# Shaping a minibinder for a glutathione S-transferase domain

The starting design is an 84-residue helical minibinder set against the N-terminal domain of a Pseudomonadota glutathione S-transferase. Every structure and every effect on binding here is predicted by computer rather than measured.

Target sequence: MSGKLTLLYQSHSPYARKVLVCAHELGLADRLDVIHHETSPTNRNDAVFAQNPLGKVPVLLTPDAGALFDSVVICDYLDRLAGQGTLIPREGPARYQALRLQALAQGLCDAGIAVRWETERRPEVLRYPPLAEGQTTKLLEAYD

Starting design: GFFLDFLLSRLSRISRSEFPAFLALAQVSSLLDDYFDDDDDDDNEFYRDFLKENISEFFRYLARNGYESDFVKEFKRLFEERFN

Here is the predicted structure of the unmutated complex.
């Protein structure tokens, strides 16, 4: 089995950390070509956006399945590529339990990043107009 | 960071069936390491309370769902010690 897989990566990403741990445990570390990309909510990375419409890392570029994101999809792909299926079960209730746990951890991290952003960046950029617009949008959606 | 280093020290001793919990905690460890490694984060009481409450709920979820491996319990203890 030949073929390198390109991983668009950022060292401080909690989502990318998961992928590298997974690849090393599966013995696939030598098959990853890890390419560092800077990205943030305020610092757009066009190479990442070309592969992920949300503009986030990690992104795994594969010869057979295209650009894969997020970290859970990437780990599932790598587990199947290794042929073991032991990190994320392939079927049955245990599969959904594993995926549910990954979704919970990801949701917690997404929320944490958003909260940290709001509490550290709000005073200058989002003080009035974005907050008022957000509140107005929520009210309209609630009545629909 | 401190929490990731702990997890990596346990990686060689976990079973494959424990790996989903390990991956989840590796992801959560990023929030904790970023918080505790930043000298100025002690000033953000709202974020500190968010982390304490929501990661505590995460551990309650783990316990209710049978994720009770030794590394999970030890990670929880380290988390609780850092927030005291």
């Amino acid at each position: 089995m030949s073929g390198k897989l390109t991983l668009l990566y950022q060292s401080h990403s909690p989502y990318a950390r998961k992928v590298l741990v997974c690849a090393h445990e599966l013995g696939l570390a030598d098959r990853l070509d890890v390419i560092h990309h800077e990205t943030s909510p305020t610092n757009r990375n066009d190479a990442v956006f070309a592969q992920n419409p949300l503009g986030k890392v990690p992104v795994l570029l594969t010869p057979d399945a295209g650009a894969l994101f997020d970290s859970v999809v990437i780990c599932d792909y790598l587990d199947r590529l290794a042929g073991q299926g032991t990190l994320i079960p392939r079927e049955g209730p245990a599969r959904y339990q594993a995926l549910r746990l990954q979704a919970l951890a990801q949701g917690l991290c997404d929320a944490g990043i958003a909260v940290r952003w709001e509490t550290e960046r709000r005073p200058e950029v989002l003080r009035y107009p974005p907050l008022a617009e957000g509140q107005t949008t929520k009210l309209l959606e609630a009545y629909d | 960071g401190f929490f990731l280093d702990f997890l990596l020290s346990r990686l060689s001793r976990i079973s494959r069936s424990e790996f989903p919990a390990f991956l989840a905690l590796a992801q959560v460890s990023s929030l904790l390491d970023d918080y505790f490694d930043d000298d100025d984060d002690d000033d953000n009481e709202f974020y500190r309370d968010f982390l304490k409450e929501n990661i505590s709920e995460f551990f309650r979820y783990l316990a209710r769902n049978g994720y009770e491996s030794d590394f999970v319990k030890e990670f929880k203890r380290l988390f609780e010690e850092r927030f005291n």

Binder helix 2 lies across two target helices, placing Q27 between target P14 and A105. Helix 4 lays aromatic side chains along a largely nonpolar stripe from target L101 to T119. Residues belong to the binder unless assigned to the target.

## Mutant 1

Problem: What do L4→W in helix 1 and Y61→M in helix 4 do?

Solution: The predicted effect is neutral, so neither is kept. Tryptophan still touches target R17 and also reaches target V21. Methionine retains target L104 but loses target L101 and, lacking a hydroxyl, the hydrogen bond to target R100.

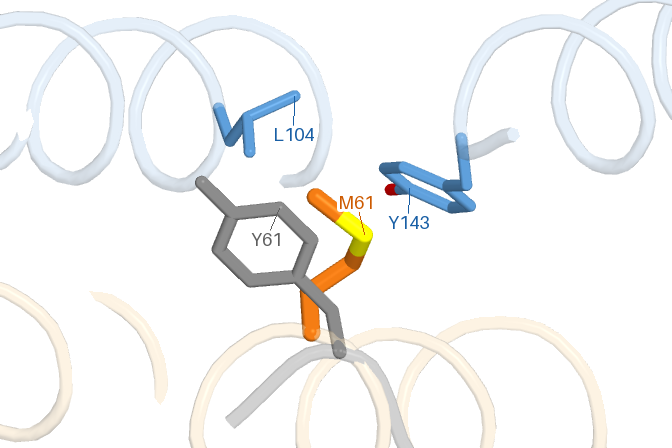
Y61→M near target L104 and Y143, with the old binder overlaid on the new pose (old side chain gray, new orange, target blue). In every panel, a dashed line is a polar contact in that particular model; the text goes by what most predictions agree on, which may be fewer bonds.

## Mutant 2

Problem: What about A21→E in helix 2 with L62→M in helix 4?

Solution: Predicted binding hardly moves, and the starting design stays. Position 21 only grazes target L101 either way, while methionine replaces leucine's nonpolar contact with that residue.

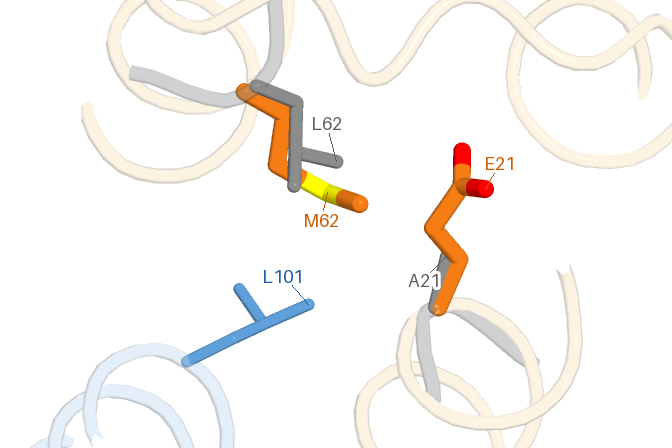
L62→M and A21→E beside target L101.

## Mutant 3

Problem: Suppose helix 4 becomes more hydrophobic through N54→I and N65→W. What follows?

Solution: The computed effect is neutral, and both are dropped. Isoleucine settles onto target L108, and tryptophan trades a hydrogen bond to target R100 for packing against target R100, L101 and L104. Contacts lost at F50 may offset these gains.

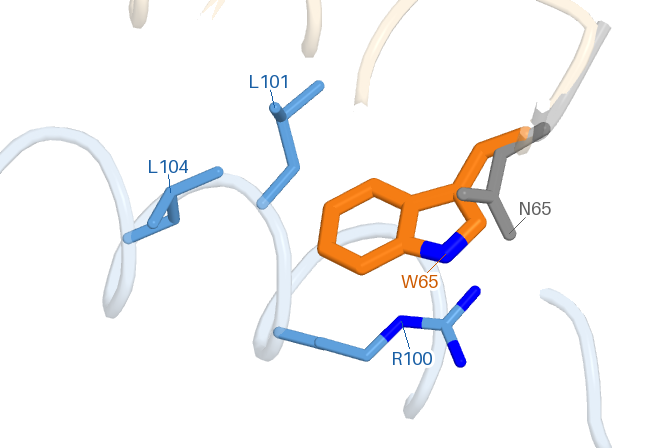
N65→W with target R100, L101 and L104.

## Mutant 4

Problem: How do R16→L in helix 2 and F50→L in helix 4 fare?

Solution: The predicted effect is negative, so neither stays. The F50 ring spans target L108, A111, G112 and V115, while the smaller leucine reaches only the last. Position 16 also loses its hydrogen bond to target Q84, so either mutation could be responsible.

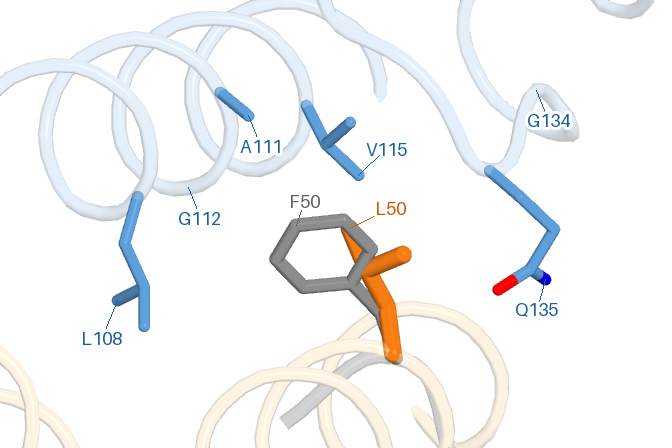
F50→L with target L108, A111, G112 and V115.

## Mutant 5

Problem: What comes of S30→A in helix 2 together with Y61→E?

Solution: Modelled binding is about the same, and the pair is set aside. Alanine keeps serine's contact with target P14 and adds target R17. Glutamate turns the hydrogen bond with target R100 into a salt bridge but gives up target L101.

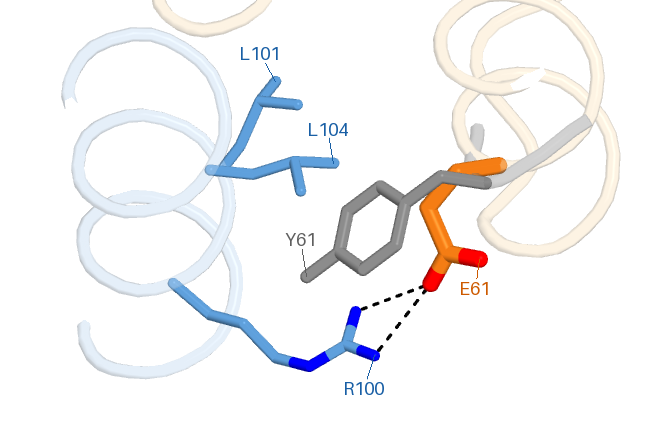
Y61→E with target R100, L101 and L104.

## Mutant 6

Problem: Does reversing a charge in helix 4, E53→R, matter?

Solution: The predicted effect is neutral, and glutamate stays. Neither side chain makes a lasting contact with the target.

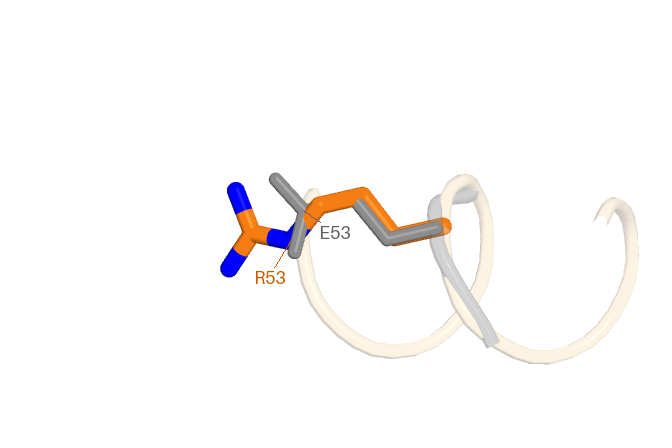
E53→R, with no target residue near enough to draw.

## Mutant 7

Problem: What happens with A24→G in helix 2 and F58→P in helix 4?

Solution: The pair has a strongly negative predicted effect and is discarded. F58 covers target L101, L104, A105 and L108, and proline keeps only the last. Glycine loses alanine's contact with target L101. Both substitutes also tend to destabilize helices, so the damage may extend to the backbone.

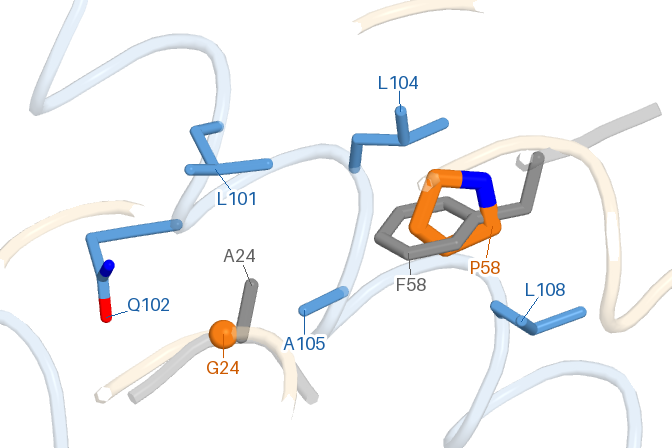
F58→P and A24→G with target L101, Q102, L104, A105 and L108.

## Mutant 8

Problem: How does the design respond to Q27→Y in helix 2?

Solution: The computed effect is negative, so glutamine remains. Tyrosine touches the same target residues and still hydrogen-bonds to target K18, so its own contacts do not explain the result. Its bulk may shift the helix, since F19 loses target C22 and L31 loses target L108.

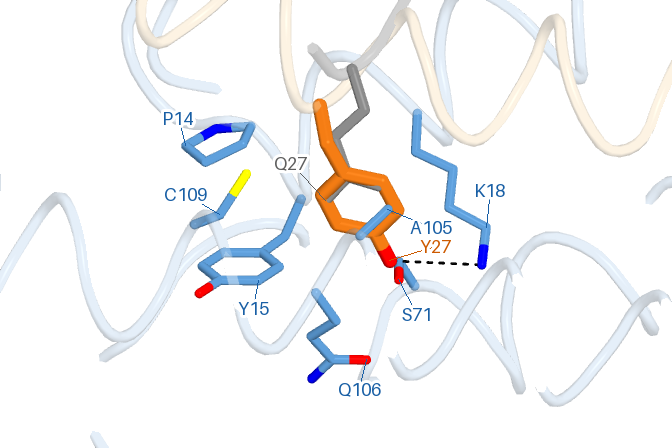
Q27→Y among target P14, Y15, K18, A105, Q106 and C109.

## Mutant 9

Problem: What does an added hydroxyl, F19→Y in helix 2, do?

Solution: It leaves predicted binding about level and is not kept. The ring leaves target V21, C22 and E25, retains target L87 and gains target T86, suggesting that this site accepts more than one ring placement.

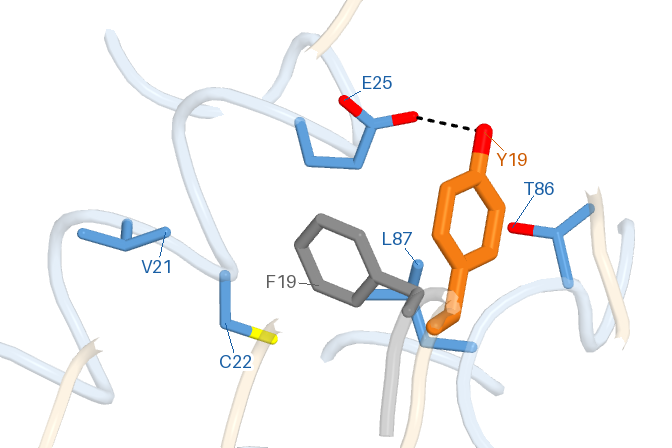
F19→Y with target V21, C22, E25, T86 and L87.

## Mutant 10

Problem: What if R16→N and A21→K move a positive charge along helix 2?

Solution: The predicted effect is neutral, and neither is adopted. Position 16 switches its hydrogen bond from target Q84 to target T86, plausibly an even exchange. Lysine lies against target L101, which alanine only brushes, without evident benefit.

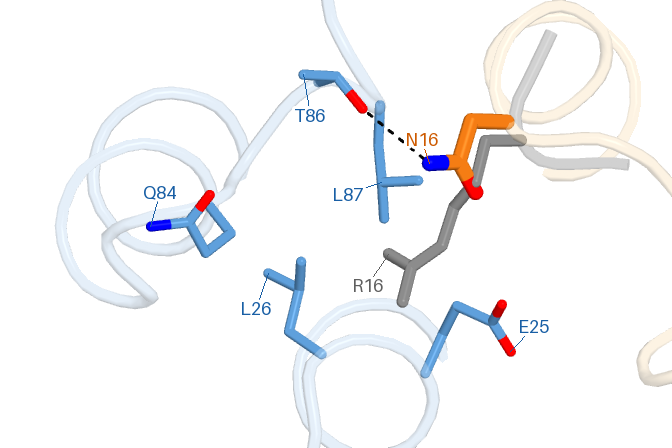
R16→N near target Q84, T86 and L87.

## Mutant 11

Problem: How does F46→Y in helix 4 compare?

Solution: Computed binding is essentially unchanged, so phenylalanine stays. Tyrosine preserves the packing on target V115 and T119 and extends to target A132 and E133, while N65 loses its hydrogen bond to target R100.

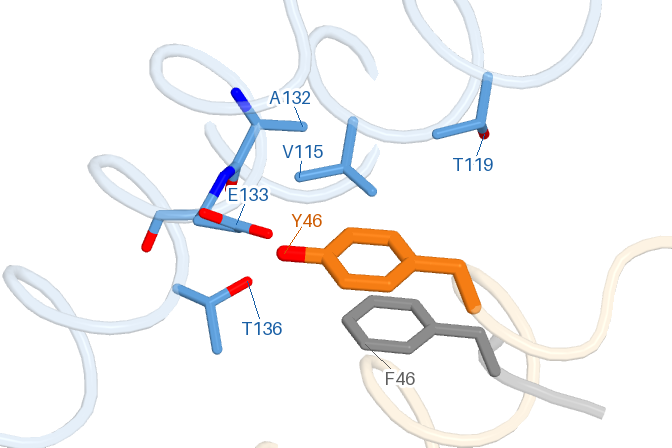
F46→Y with target V115, T119, A132 and E133.

## Mutant 12

Problem: What results from pairing F50→L with I55→T in helix 4?

Solution: A negative predicted effect rules out the pair. Leucine again holds only target V115, while position 55 skims target L108 before and after. As the mutation shared with mutant 4, F50→L is the likelier cause, though it is not tested alone.

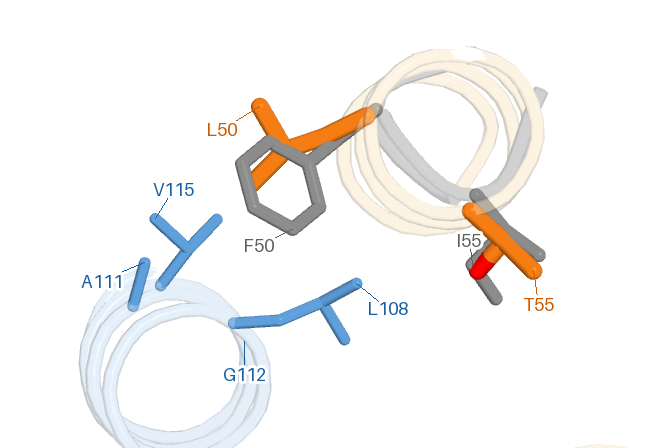
F50→L and I55→T with target L108, A111, G112 and V115.

## Mutant 13

Problem: What do longer side chains in helix 2, A24→M and A26→Q, bring?

Solution: Their modelled effect is negative, and both alanines stay. Methionine adds target A105, and glutamine hydrogen-bonds to the backbone of target P14. However, F58 loses target L101 and A105, both of which methionine touches, suggesting competition for space.

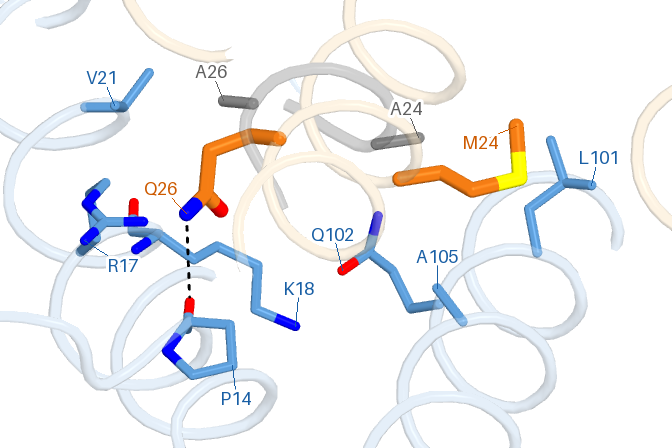
A24→M and A26→Q with target P14, R17, L101 and A105.

## Mutant 14

Problem: What does S30→A do by itself?

Solution: The predicted effect is positive, making this the best design so far. Alanine touches target R17 as well as target P14, and its greater helix preference may steady helix 2. This suggests that Y61→E cancels the benefit in mutant 5, despite its salt bridge.

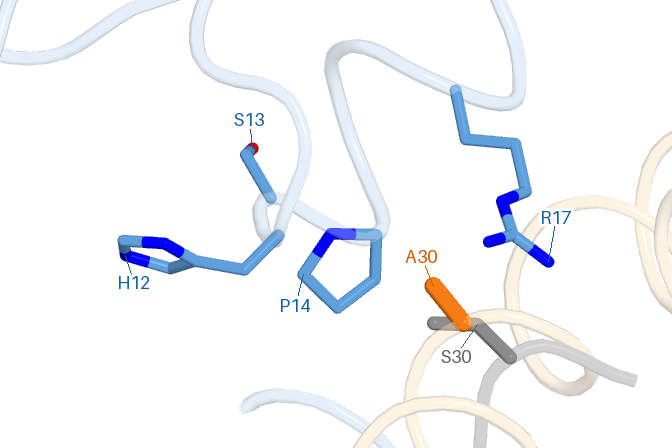
S30→A with target H12, S13, P14 and R17.

## Mutant 15

Problem: With A30 in place, what does E53→R do?

Solution: Its computed effect is again neutral, and it is left out. Position 53 still has no stable target partner with either charge.

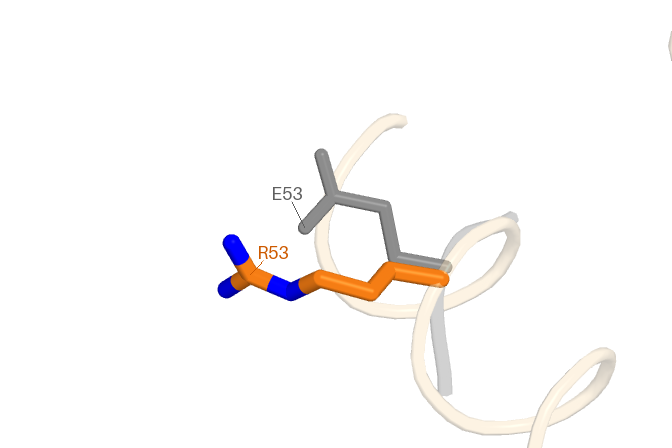
E53→R, with no target residue within drawing range.

## Mutant 16

Problem: What follows from L11→A, in the loop after helix 1?

Solution: Predicted binding holds steady, and the best design so far stands. Alanine keeps target E25 but loses target H24, so leucine's extra reach appears dispensable.

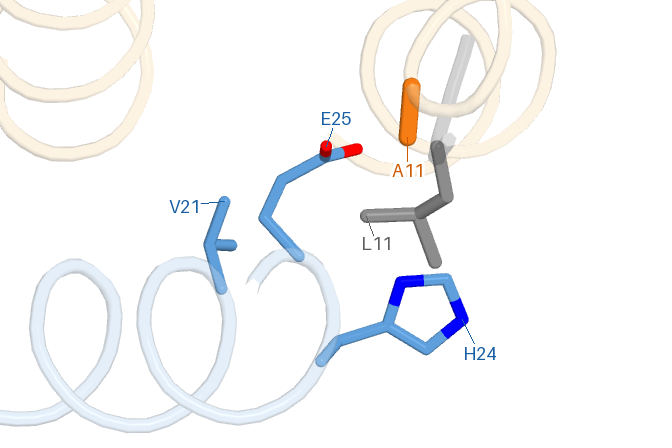
L11→A with target V21, H24 and E25.

## Mutant 17

Problem: How do L11→K in that loop and F58→L in helix 4 fare?

Solution: The predicted effect is positive, and both are carried forward. Lysine lets go of target H24 and E25, and leucine retains only target L108, so their own contacts do not explain the gain. The binder may settle differently: L7 gains target V21, L8 gains target H24, and R13 hydrogen-bonds to the backbone of target E25. Leucine suits a helix far better than mutant 7's proline, but neither mutation can be credited alone.

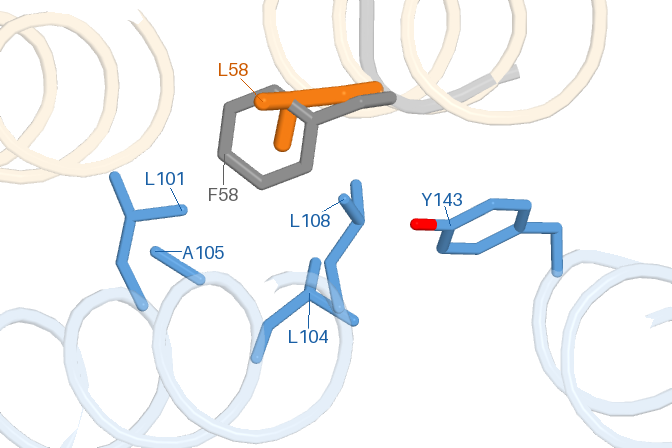
F58→L with target L101, L104, A105, L108 and Y143.

## The final design and the target's preferences

The overall best is mutant 17, carrying L11→K, S30→A and F58→L. Relative to the start, the predicted effect is strongly positive, and the interface is modelled with confidence.

Final design: GFFLDFLLSRKSRISRSEFPAFLALAQVSALLDDYFDDDDDDDNEFYRDFLKENISELFRYLARNGYESDFVKEFKRLFEERFN

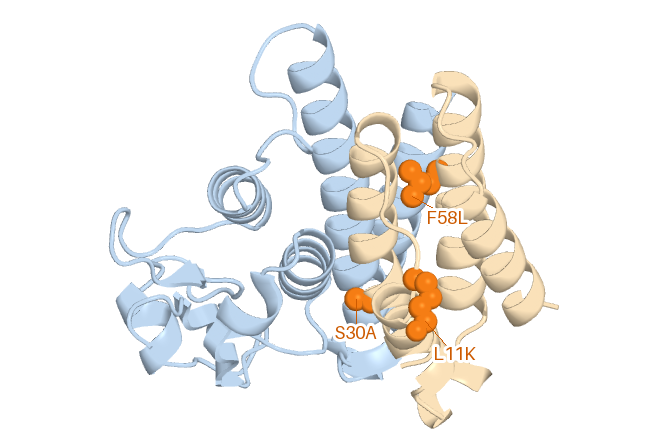
The final complex, with the target pale blue, the binder pale orange and the mutated side chains as orange spheres.

The predictions favor nonpolar cover for the target's stripe from L101 to T119, supplied by F46, Y47, F50, L58, Y61 and L62. A ring seems valuable at position 50, where the target's small A111 and G112 leave room. Position 58 accepts leucine, at least alongside K11, and positions 19 and 46 take phenylalanine or tyrosine.

In helix 2, they favor glutamine at position 27, hydrogen-bonded to target K18, and alanine at 30, against target P14 and R17. Alanine also appears suitable at 24 and 26. Around this core, the model pairs D33 with target R17, D34 and D38 with target R116, and R10 with target E25, though no mutant tests these salt bridges directly.

The predictions argue against tyrosine at 27 and, from paired mutations only, against leucine at 50, glutamate at 61, enlarging 24 and 26 together, and combining glycine at 24 with proline at 58. Overall, they seem to reward well-formed helices and side chains that fit the available space more than added contacts alone.